# Reading the interface between a nanobody and a MucBP domain

The target is a MucBP domain-containing protein from Bacilli.

Target sequence: PVTVKYQDSEGNQLAEPTVLSGKVGLPYASEAKEIPGWYVVETPDNASGIFSEEAQEVVYVYERSDAAPVTVKYQDSEG

Starting nanobody, numbered sequentially: DVQLVESGGGLVQPGGSLRLSCAASGFTSSIRGVGWFRQAPGKEREFIGIIILGDGKIYYAVSEKGRFTISRDNSKNTLYLQMNSLRPEDTAVYYCAAIGPVFDDDEDYWGQGTLVTVSS

Structure prediction before any mutation:
Amino acid sequence: PVTVKYQDSEGNQLAEPTVLSGKVGLPYASEAKEIPGWYVVETPDNASGIFSEEAQEVVYVYERSDAAPVTVKYQDSEG
Amino acid sequence: DVQLVESGGGLVQPGGSLRLSCAASGFTSSIRGVGWFRQAPGKEREFIGIIILGDGKIYYAVSEKGRFTISRDNSKNTLYLQMNSLRPEDTAVYYCAAIGPVFDDDEDYWGQGTLVTVSS
Repeated sequence: PVTVKYQDSEGNQLAEPTVLSGKVGLPYASEAKEIPGWYVVETPDNASGIFSEEAQEVVYVYERSDAAPVTVKYQDSEG
Repeated sequence: DVQLVESGGGLVQPGGSLRLSCAASGFTSSIRGVGWFRQAPGKEREFIGIIILGDGKIYYAVSEKGRFTISRDNSKNTLYLQMNSLRPEDTAVYYCAAIGPVFDDDEDYWGQGTLVTVSS
């Protein structure tokens, strides 16, 4: 099987993993999840591929969008 | 509604070439890839190769020896299979299939197939 994980740069889980199952030698194609407040910074090379006999892991890495965009208030004291 | 129509099959001499086409339409957001399979008489259906729609990467069956090439025309939603150096053992019905995250006979979409016969 292929386990698709969605993590931040520190390895914290951001969403429940997706498990893809198929016969060895057949294709799989994962997809990043849309996670509010986060954006994908790393799509792994094995995001799609061919099922093998060994368990495979696909890890999408996310970073936070900066502060919540609708609540950011500028208070610039460094002029 | 997903529709897949294969064409380009026929009789060809050993050593010859054919290009198969798959006209695809009606894809839903759950379709992740489009690929080619074949089934020779008395044999199980065999994966040939697939193109992943999201990133355009192409994967071929482990047994593929480089005689077949998959390509796609983005503007026409047409998938091609170029077959070179054909041999009698390539005789089969060739199917185009649209698949989701994994291949699943019950949930995937298949064309009607196009017969390729390689014989002298």

Every structure and binding outcome here comes from prediction, not measurement.

## Y59F and V102Y

What happens when the nanobody takes Y59F in CDR2 and V102Y in CDR3? The pair is expected to hurt, so the starting design remains the baseline. Y59 hydrogen-bonds to target S48, and V102 rests against target F51. Phenylalanine lacks the bonding hydroxyl and tyrosine may crowd position 102, but the mutant has no reliable pose to inspect.

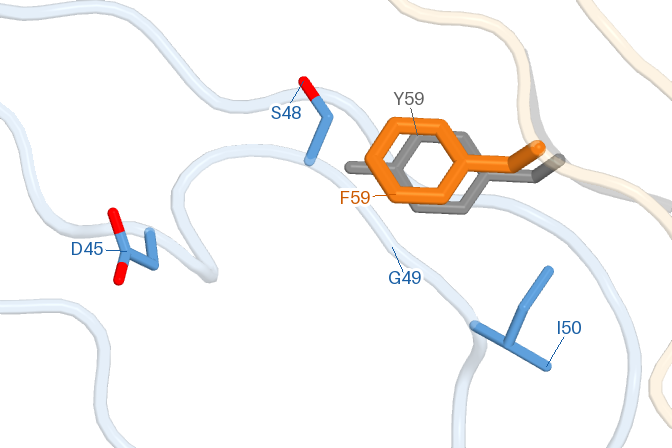
Y59F, with the old side chain gray, the new one orange, and target D45, S48, G49 and I50 blue. These views use one predicted model apiece and draw its polar contacts as dashes; the description keeps to bonds found in a majority of the models.

## Y59Q and F103V

How do Y59Q and F103V fare? They are expected to help, and this mutant becomes the baseline. Glutamine keeps both hydrogen bonds to target S48, though it covers less surface. In CDR3, F103 only grazes target P27, whereas valine settles against L26 and P27, which may compensate.

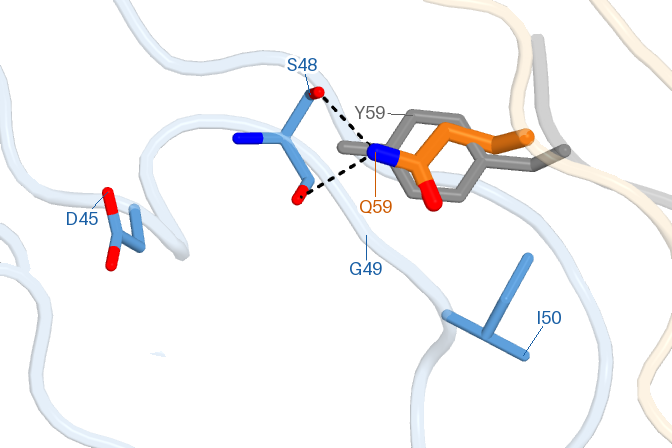
Y59Q beside target S48, G49 and I50.

## R32E and I99V

What follows from R32E in CDR1 and I99V in CDR3? They are expected to hurt badly and are dropped. R32 forms a salt bridge with target E31, while I99 merely brushes target P27. No dependable pose emerges, but repulsion between the two glutamates is a plausible cause.

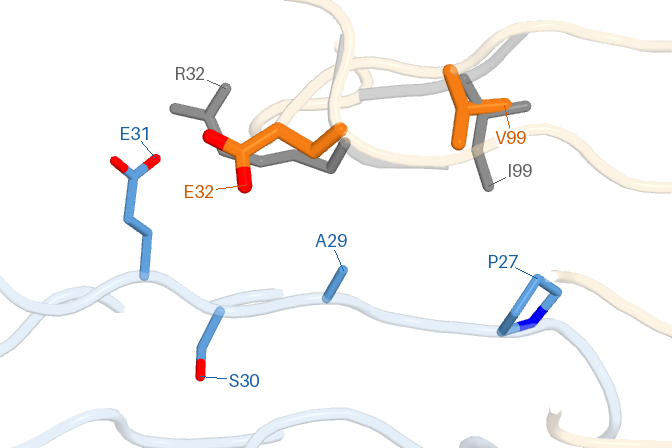
R32E and I99V laid onto the baseline pose, near target P27 and E31.

## R32K, Q59Y and P101Y

Which way do R32K, Q59Y and P101Y move binding? The trio is expected to help and is carried forward. Lysine keeps the salt bridge to target E31, and Y59 again spreads over target S48, G49 and I50. Y101 retains proline's backbone hydrogen bond to target A29, adding contact along A29, S30 and E31 and a hydrogen bond to E31. The broader coverage probably contributes.

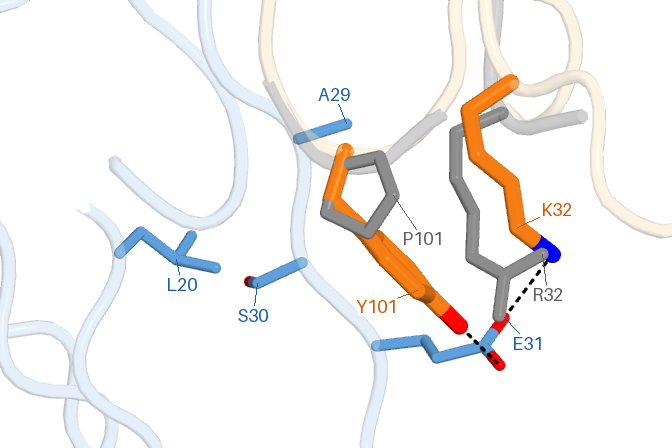
P101Y and R32K with target L20, A29, S30 and E31.

## I99M and V103F

What do I99M and V103F do in CDR3? Expected to help, they join the baseline. Where isoleucine hardly reaches target P27, the longer, flexible methionine lies against P27 and Y28. F103 keeps valine's contact with target P27 but not L26. Elsewhere, binder F37 now meets target L26 and binder I52 meets target A29, suggesting a closer overall fit.

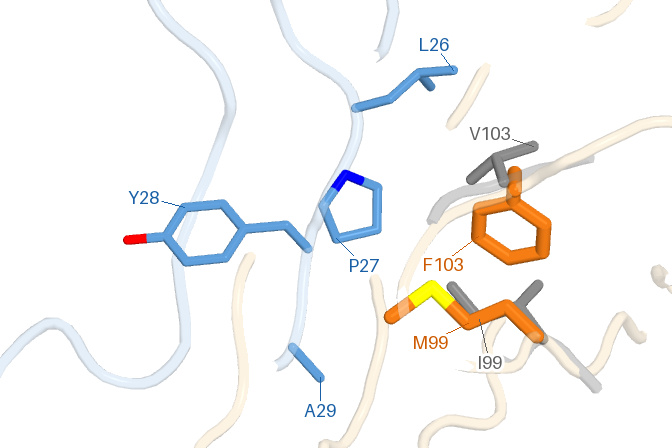
V103F and I99M near target L26, P27 and Y28.

## I50W and I52W

How does CDR2 respond to I50W and I52W? These replacements are expected to hurt severely, and the baseline stands. Position 50 still touches target P27, and position 52 adds target P27 and Y28 to A29 and S48. However, binder K32 loses its salt bridge and Y59 loses a hydrogen bond to target S48. The bulky rings may push these polar partners apart.

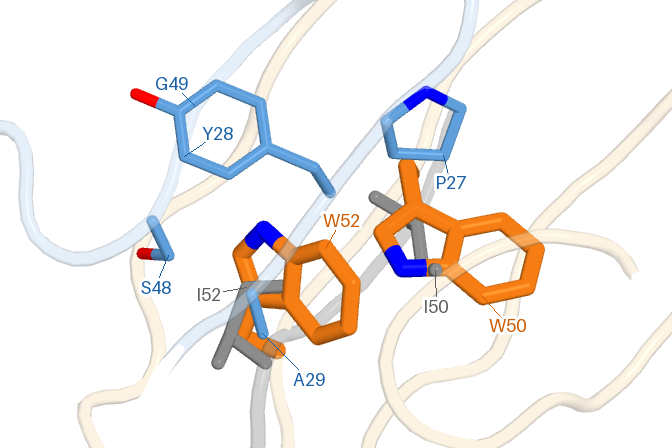
I52W and I50W with target P27, Y28, A29 and S48.

## K32W, I52Q and F103Y

What about K32W, I52Q and F103Y together? They are expected to hurt greatly and are discarded. The mutant cannot be placed with confidence. Tryptophan lacks the charge to pair with target E31, while glutamine and tyrosine add polarity where I52 meets target A29 and F103 meets target P27. Any of these could matter.

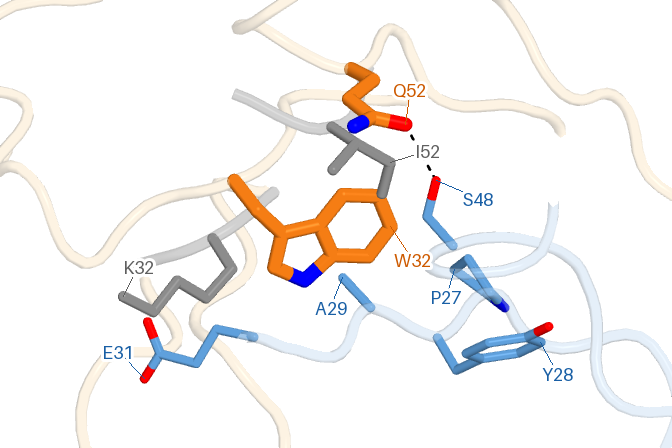
K32W and I52Q near target A29, E31 and S48.

## Y59F and Y101F

What comes of removing two hydroxyls through Y59F and Y101F? Little change is expected, and the baseline keeps its tyrosines. The hydrogen bonds to target S48 and E31 disappear, but both rings retain most of their packing, and the backbone bond to target A29 survives. The rings appear to matter more than their hydroxyls.

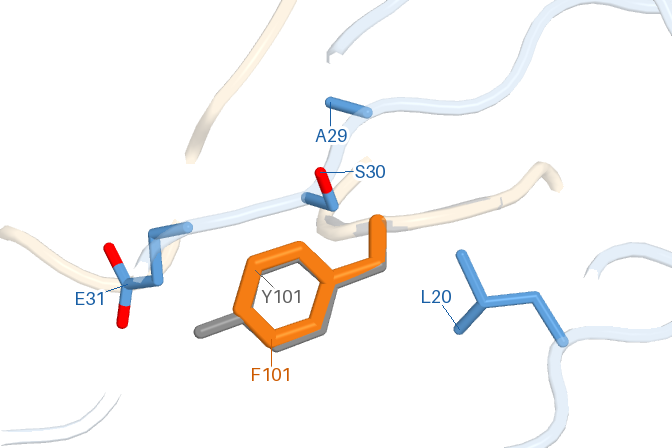
Y101F beside target L20, A29, S30 and E31.

## I50D and I52V

Where do I50D and I52V lead? The combination is expected to hurt sharply, so both isoleucines stay. They normally cover target P27, A29 and S48. Without a trustworthy pose the reason is uncertain, but burying a charged aspartate against proline would be costly, and valine has less reach.

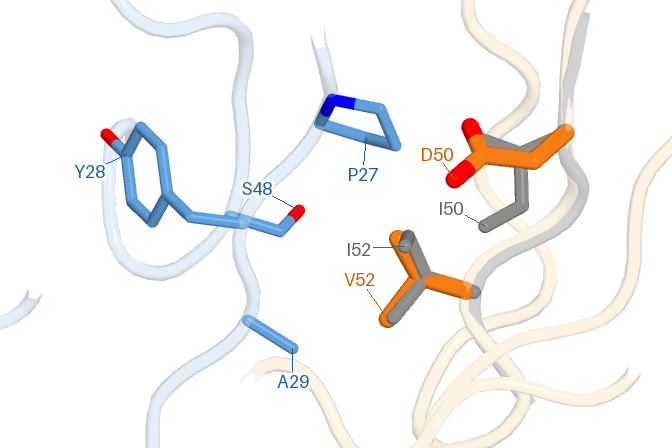
I52V and I50D overlaid on the baseline pose, near target P27, A29 and S48.

## K32V and Y101H

How do K32V and Y101H compare with the baseline? They are expected to hurt and are left behind. Valine gives up the salt bridge to target E31 and only skims A29. Histidine still hydrogen-bonds to the backbone of target A29, but loses tyrosine's packing on L20, A29 and S30. Both losses may count.

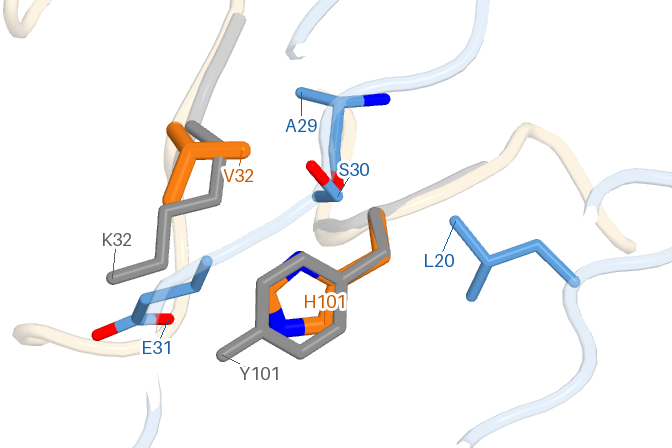
Y101H and K32V with target L20, A29, S30 and E31.

## K32R, I52Y and D55S

What is the effect of K32R, I52Y and D55S? This set is expected to hurt considerably and is not kept. Arginine preserves the salt bridge, and Y52 gains hydrogen bonds to the target backbone at Y28 and G49. Yet binder positions 55 and 59 each lose a hydrogen bond to target S48. A large ring at 52 may disturb that region, though the contacts explain the size of the drop poorly.

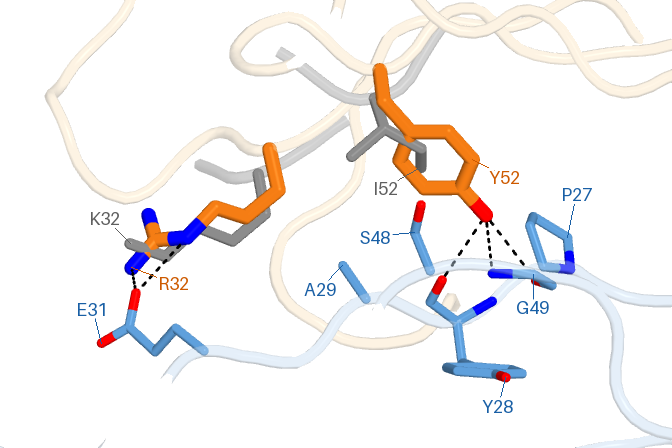
I52Y and K32R near target Y28, E31, S48 and G49.

## Y59F, M99A and V102I

What if Y59F comes with M99A and V102I? The three are expected to hurt, leaving the baseline unchanged. F59 loses its hydrogen bonds to target S48, alanine falls short of target P27 and Y28, and I102 touches target F51 but no longer L20. Since Y59F is tolerated alongside Y101F, the CDR3 replacements are likelier causes.

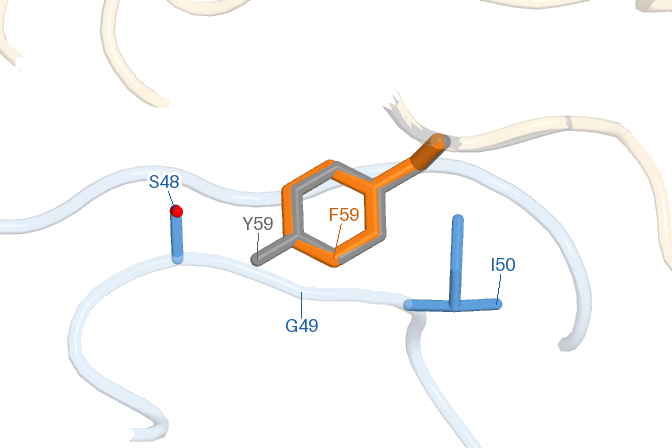
Y59F against target S48, G49 and I50.

## Y59A, M99V and V102A

How does a mutant with Y59A, M99V and V102A behave? The replacements are expected to hurt a great deal, and none is retained. No convincing pose is found. All three shorten side chains, probably thinning contact around target S48, Y28 and F51 at once.

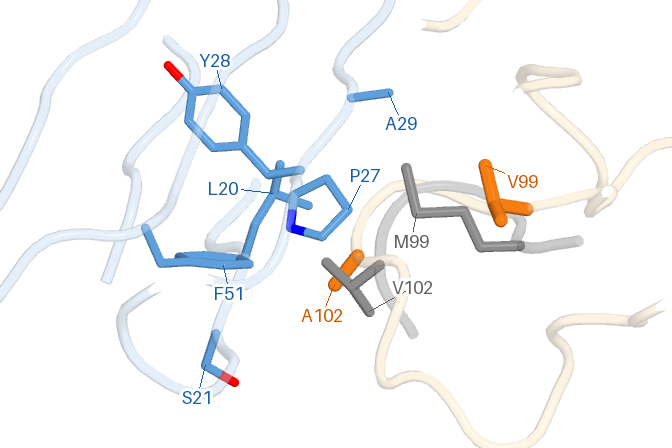
V102A and M99V with target L20, P27, Y28 and F51.

## I50L and D55T

What do I50L and D55T bring? They are expected to make little difference, so the baseline holds. Leucine sits on target P27 as isoleucine does. Threonine drops aspartate's hydrogen bond to target S48, and binder I52 loses contact with target A29, suggesting that neither interaction is essential here.

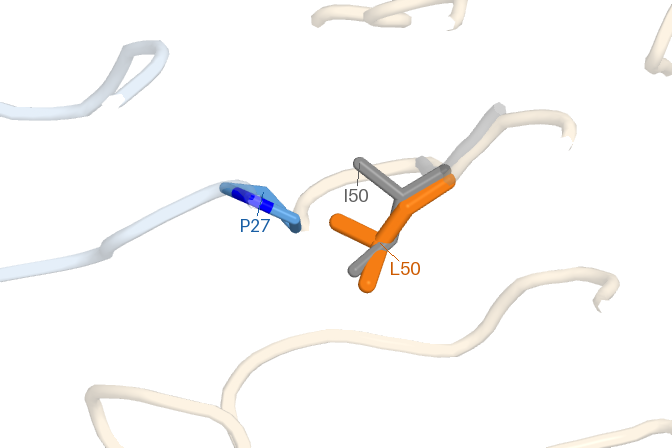
I50L beside target P27.

## M99P and Y101L

How does CDR3 take M99P and Y101L? The pair is expected to hurt markedly and is set aside. Proline loses methionine's contacts with target P27 and Y28. Leucine shifts toward those residues and lacks Y101's backbone bond to target A29. Binder F37, V102 and F103 also lose contacts, so the loop may be reshaped.

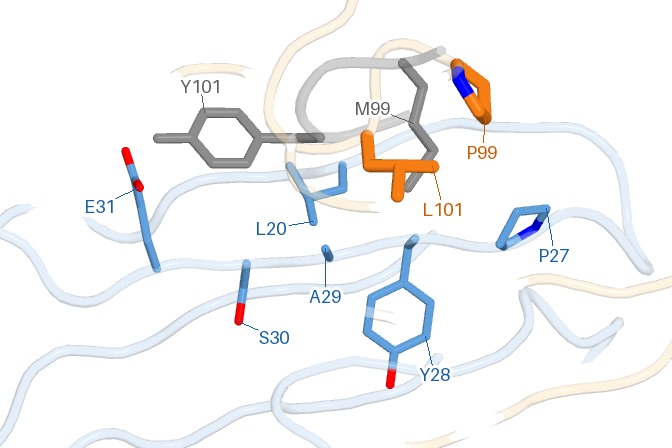
Y101L and M99P near target P27, Y28, A29 and E31.

## I52E, M99F and F103L

What results from I52E, M99F and F103L? Together they are expected to hurt heavily, and they are not adopted. The mutant's placement is uncertain. Glutamate may bury a charge where I52 meets target A29 and S48, while the other two replacements alter the shapes that cover target P27.

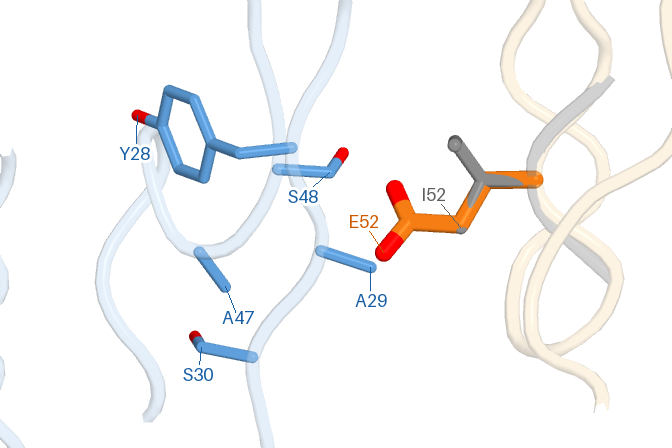
I52E superimposed on the baseline pose, near target Y28, A29 and S48.

## What this target wants from a binder

The best design carries R32K, I99M and P101Y, with Y59 and F103 back as they began. It is predicted to bind far better than the start, and its modelled interface is moderately confident.

Final nanobody: DVQLVESGGGLVQPGGSLRLSCAASGFTSSIKGVGWFRQAPGKEREFIGIIILGDGKIYYAVSEKGRFTISRDNSKNTLYLQMNSLRPEDTAVYYCAAMGYVFDDDEDYWGQGTLVTVSS

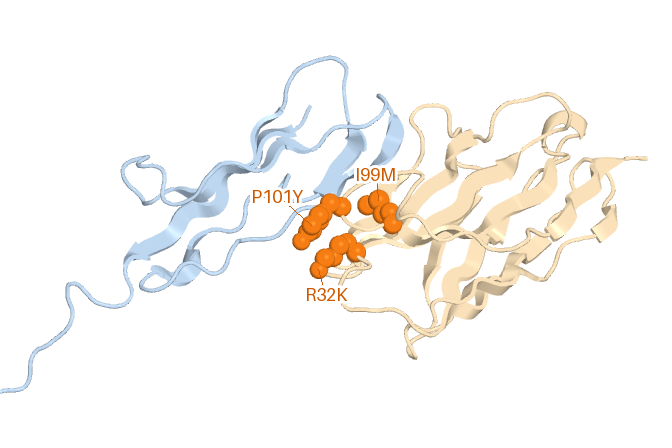
The final complex, with the target pale blue, the binder pale orange, and the side chains of R32K, I99M and P101Y as orange spheres.

The predictions favor nonpolar cover over target L26, P27 and Y28, supplied by binder F37, F47, I50, M99 and F103, with leucine also acceptable at 50. They favor a positive charge at binder position 32 facing target E31, and valine at 102 against target L20 and F51. Aromatic rings suit binder positions 59, over target S48 to I50, and 101, along target A29 to E31. Their hydroxyls seem optional, and glutamine also appears workable at 59.

The trends argue against acidic residues at binder positions 32, 50 and 52, bulky rings at 50 and 52, and short side chains or proline at 99. Because every mutant combines replacements, these preferences are inferences. Added contacts look most useful when the existing ones stay in place.